How can a small helical protein cover a surface where oily side chains lie close to charged ones? Burying nonpolar groups is generally favorable, but taking water away from a charge is costly unless a partner replaces it. A 78-residue minibinder faces this problem on its target, a lysozyme inhibitor LprI-like N-terminal domain-containing protein from Acinetobacter. All structures here, like every gain, loss and neutral result, are computed rather than measured.

Target sequence: MIAINKKMKIFISTIFISSCVFADKEILTCKPDSTVFNDILNCYLIDYKKNDKELNSVYQNKLSKLSKEAKGKLKVSQRNWIKKKEALCVANEDEYGRESHFEAIACQNEMTKERISFLRKY

Starting binder: NPERERLKKQLIELIEVFQMLLRLYERAADKLEEAINAGGGEDNQQYIRATKRMMGRIIPLLERVTRKIIELIRLLLQ

In silico complex, binder last:
Amino acid sequence: MIAINKKMKIFISTIFISSCVFADKEILTCKPDSTVFNDILNCYLIDYKKNDKELNSVYQNKLSKLSKEAKGKLKVSQRNWIKKKEALCVANEDEYGRESHFEAIACQNEMTKERISFLRKY
Amino acid sequence: NPERERLKKQLIELIEVFQMLLRLYERAADKLEEAINAGGGEDNQQYIRATKRMMGRIIPLLERVTRKIIELIRLLLQ
């Protein structure tokens, strides 16, 4: 049994550290035809970063067009949605193995894409 | 033969990836069933649709891994 859990944790930690240090060339590139687990995960990480940025942009644009009262309602809705997403999209490596990190990121990404669609219609 | 050993190792790793993807699909299906049975408003419907899309994304990954596994088996049978 390969200690893939450790690689996943190190990879995630490296991303955090690289974000803080920046100038990082170790790199999240998406290799769309790869069968290597970490390469598949990287495609989801890149997509999630892009969608999270888009979500924030769509959200701010909607807020700018709303009355004060309607802004308040949307802010509450967004906070509740974030809380639900974070509760649903968690990794549990001890119970579900290293693939739970992939599950968590994929869940976060698909939930974010759903929220973008919802907000665009809001 | 070093090349055959490399191919065998690569095959084992691919089988592990296939098994991980299959477990991910099965867990997503379980969560989807739970969410449908729980019912609820728009937030739950968003989760249901997100989960369906995640399951749909896993299928082409399983297909890709399967094709590579078959390729390696063919090389090992030469």

Each substitution is made in the binder, on the best design so far, and is carried forward only if it ranks higher.

## Round 1

Q: What does R64S do in the binder's second helix?

A: Predicted affinity decreases. R64 hydrogen-bonds to the target backbone at P32 and S34 and rests against D33 and T35 in the same loop. Serine only grazes target T35 and is probably too short to make those bonds.

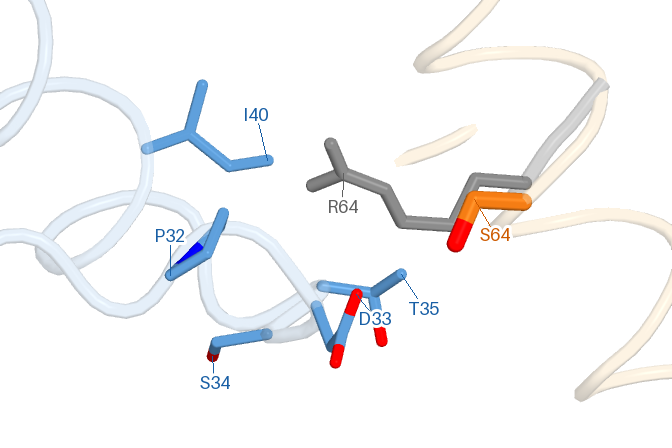
R64S beside target P32, D33, S34 and T35, with the old side chain gray, the new one orange and target residues blue. Dashes in these pictures mark polar contacts in a single prediction; the text follows the consensus of the predictions, so the two can differ.

## Round 2

Q: How does R27A fare in the first helix?

A: It is strongly disfavored by the calculation. Alanine still touches target Y96 but gives up the salt bridge to target E103. Among other shifts, binder D30 comes near the like-charged target E95. Poorer charge pairing plausibly explains the drop.

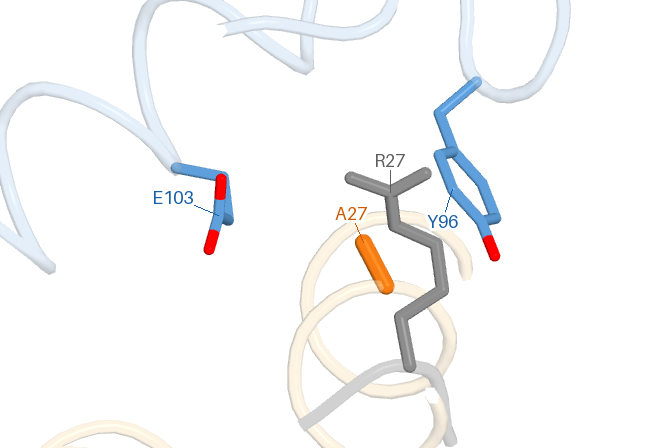
R27A with target Y96 and E103.

## Round 3

Q: Q45E adds a negative charge to the second helix. What follows?

A: Predicted binding is essentially unchanged. Neither side chain makes a lasting contact with the target, which may be why the charge matters little.

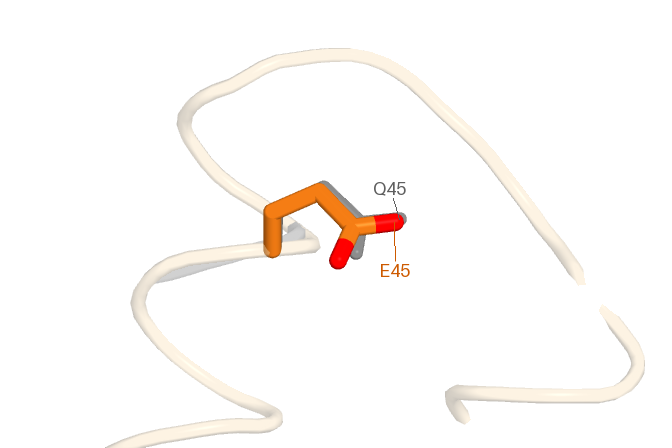
R-group view of Q45E, with no target residue close enough to draw.

## Round 4

Q: What happens with L61F in the second helix?

A: Predicted affinity decreases sharply. Leucine fits against target I40 and F102. Phenylalanine keeps I40 but trades F102 for target Y44, while binder Q46 loses touch with target F118. The ring may be too bulky here, shifting how the helix sits.

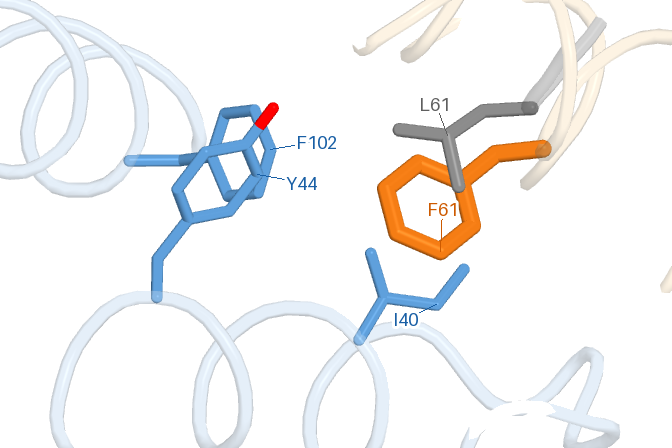
L61F among target I40, Y44 and F102.

## Round 5

Q: How does R53K, also in the second helix, compare?

A: The calculation has no clear preference. Arginine forms salt bridges with target E110 and E114 and hydrogen-bonds to the E110 backbone. Lysine keeps the E114 bridge and some packing against E110, which appears sufficient. R53 stays.

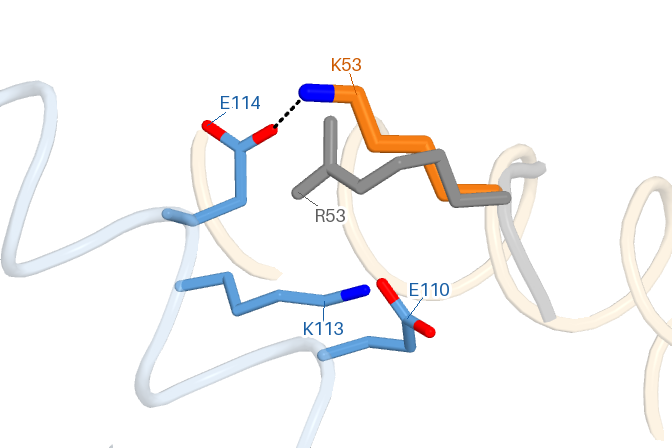
R53K near target E110, K113 and E114.

## Round 6

Q: What is the effect of L21F in the first helix?

A: Predicted binding is improved. Leucine makes no consistent contact, whereas phenylalanine reaches target F37, I40 and F102, probably filling space over this hydrophobic patch. L21F becomes part of the best design so far.

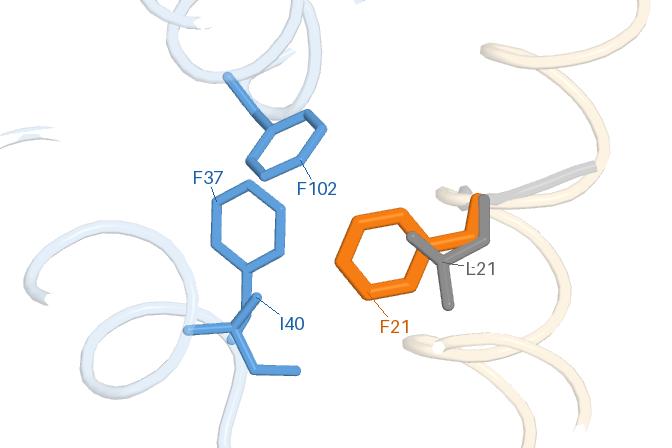
L21F with target F37, I40 and F102.

## Round 7

Q: Where does R57K, in the second helix, rank?

A: It is about level by the score, so R57 stays. Lysine still lies against target Y44 but lacks arginine's hydrogen bond to it and the salt bridge to target D47. Those polar links seem to add little.

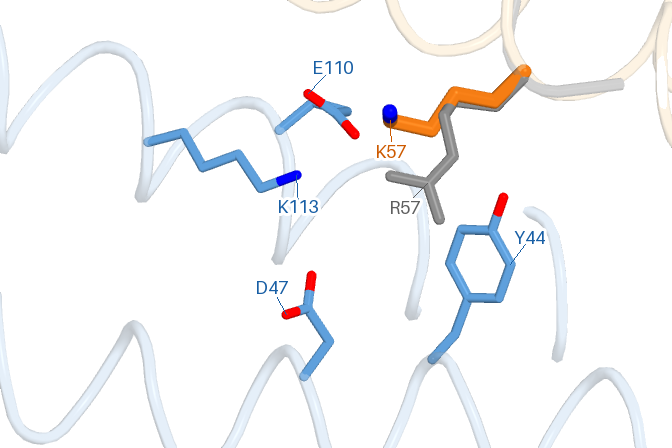
R57K beside target Y44, D47, E110 and K113.

## Round 8

Q: F21M exchanges a ring for a flexible chain. What is the result?

A: Predicted binding is reduced, and F21 is retained. Both side chains touch target F37, I40 and F102, so the contacts alone do not explain the difference. A broad, rigid ring may cover the patch more snugly.

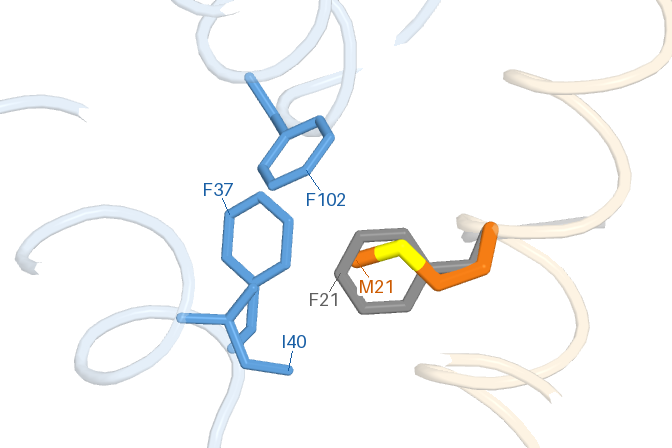
F21M among target F37, I40 and F102.

## Round 9

Q: What does M20N do in the first helix?

A: It is expected to hurt. Methionine lies across target F37, R98 and E99. Asparagine contacts only E99, adding a hydrogen bond, while binder R23 loses its salt bridge to that residue. The new bond apparently cannot repay these losses.

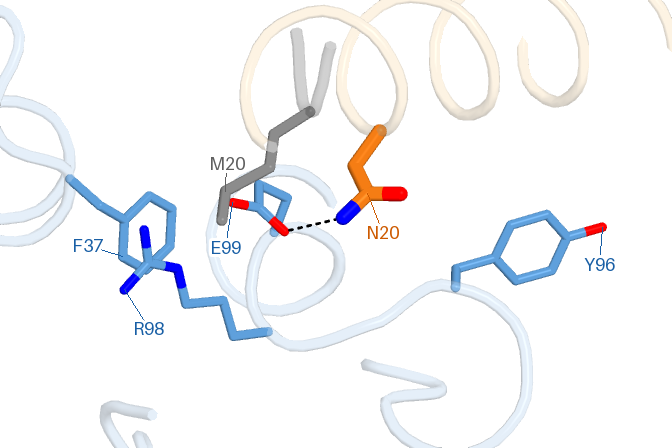
M20N with target F37, R98 and E99.

## Round 10

Q: How does V17M, about a helical turn earlier, fare?

A: It is superior by the score and joins L21F in the best design so far. Valine only brushes target T35 and F37, while methionine settles against F37, so extra reach probably helps. Other changes may contribute: binder R27 gains a salt bridge to target E99, although binder F21 loses its own contact with F37.

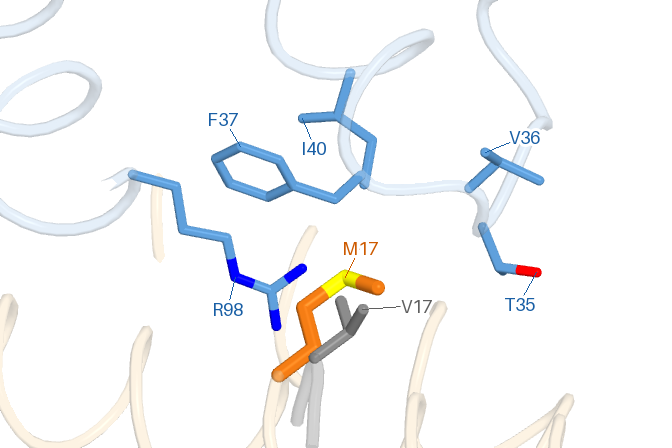
V17M near target T35, V36 and F37.

## Round 11

Q: R57G removes a side chain altogether. What happens?

A: Predicted affinity holds roughly steady, and R57 stays. In this design, arginine forms salt bridges with target D47 and E110 but also sits near the positive target K113. Glycine merely skims target Y44. Lost attraction and relieved repulsion may offset each other.

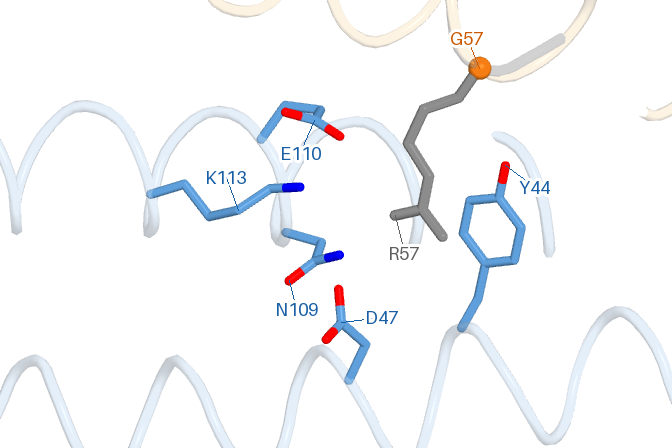
R57G with target Y44, D47, E110 and K113.

## Round 12

Q: What does R53K do now that the binder carries M17 and F21?

A: Predicted binding is again about unchanged, and the substitution is not kept. Lysine loses the bridge to target E110 but preserves the one to E114, while binder D43 gains a bridge to target R115. Either positive side chain seems adequate.

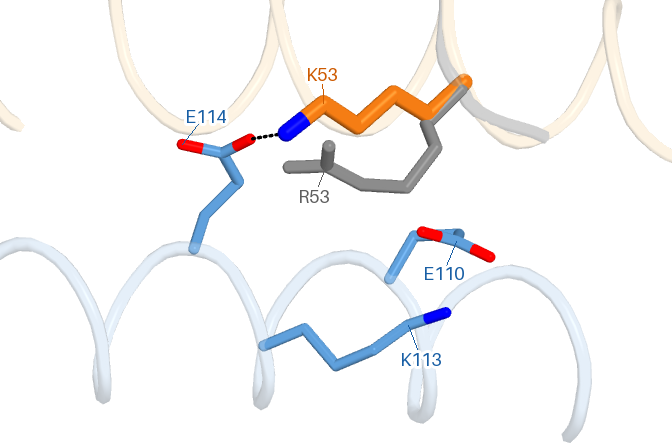
R53K beside target E110, K113 and E114.

## Round 13

Q: How does R57L compare with the best design so far?

A: It is inferior by the score. Leucine presses against target Y44 and E110 without forming salt bridges. Glycine also lacks those bridges at no clear cost, so a likelier cause is nonpolar bulk beside a charged group, or the accompanying loss of the bridge from binder R27 to target E99.

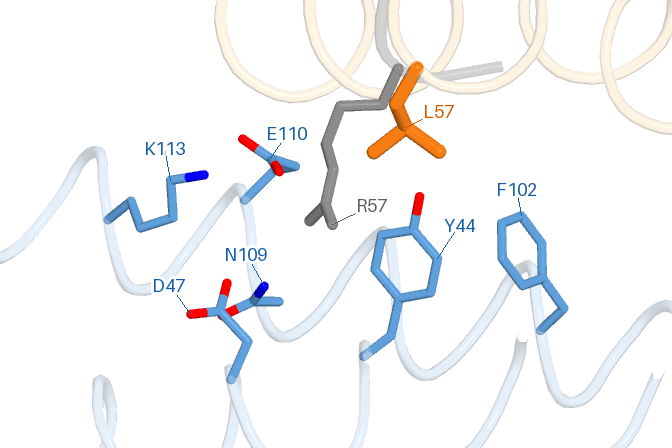
R57L near target Y44, D47, E110 and K113.

## Round 14

Q: What follows from R57P?

A: Predicted binding is greatly reduced. Like glycine, proline hardly reaches target Y44, which points to the backbone as the cause. Proline cannot donate a helical hydrogen bond and may distort the second helix. Consistent with this, distant contacts disappear, including binder F21 with target I40 and binder Q46 with target F118.

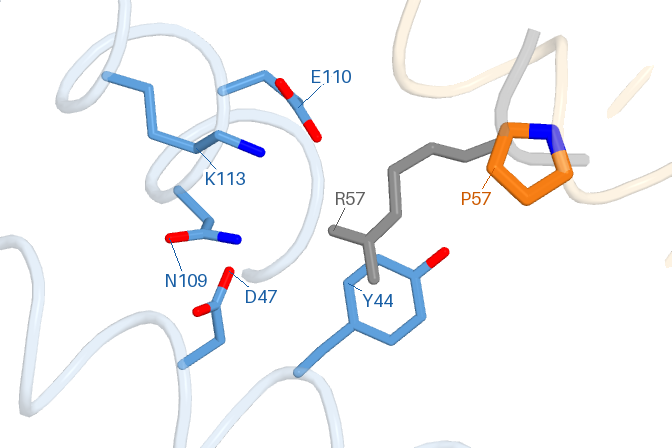
R57P with target Y44, D47, E110 and K113.

## Round 15

Q: What is the effect of K68I, farther along the second helix?

A: It is expected to hurt considerably. Both side chains touch target T35, but binder R64 loses its hold on target S34 and T35, and binder R27 loses its bridge to target E99. The branched isoleucine may disturb how the neighboring R64 meets the loop.

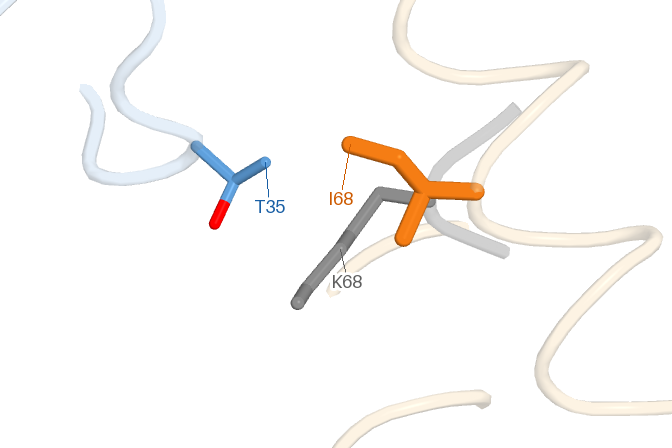
K68I beside target T35.

## Round 16

Q: How does R57K fare with binder M17 present?

A: It is neither favored nor disfavored by the calculation, so R57 remains. Lysine stays near target K113 but loses the contacts with target Y44, D47 and E110, while binder L61 regains target F102. Arginine's salt bridges again appear dispensable here.

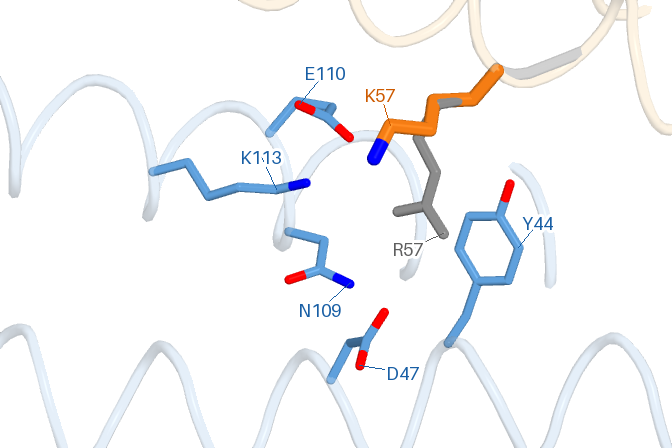
R57K near target Y44, D47, E110 and K113.

## What this target wants

The best design overall carries V17M and L21F. It is far superior to the start by the score, and its interface is modelled with confidence.

Final binder: NPERERLKKQLIELIEMFQMFLRLYERAADKLEEAINAGGGEDNQQYIRATKRMMGRIIPLLERVTRKIIELIRLLLQ

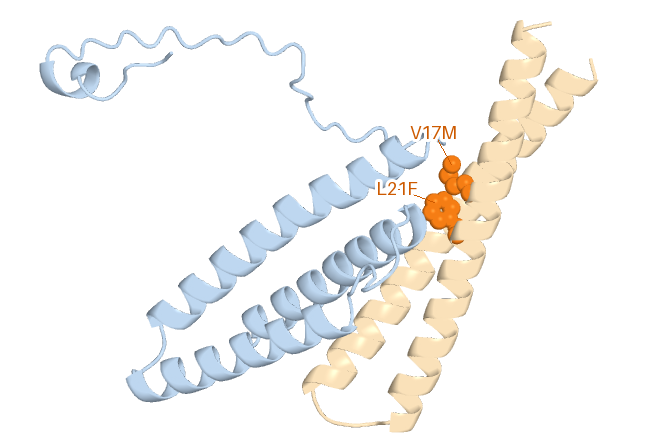
The final complex, with the target pale blue, the binder pale orange and the V17M and L21F side chains as orange spheres.

The predictions favor well-fitted nonpolar side chains over target F37, I40 and F102: methionine at binder positions 17 and 20, phenylalanine at 21 and leucine at 61. Around them, they favor binder R27 facing target E99 and E103, with binder R64 and K68 at the target loop around T35. Binder Y47, A50 and M54 also pack into the modelled interface, but their importance is untested.

Elsewhere on the binder, the calculation accepts glutamine or glutamate at 45, arginine or lysine at 53, and arginine, lysine or glycine at 57. It argues against short replacements for R27 or R64, asparagine at 20, a smaller side chain at 17 or 21, phenylalanine at 61, isoleucine at 68, and leucine or especially proline at 57.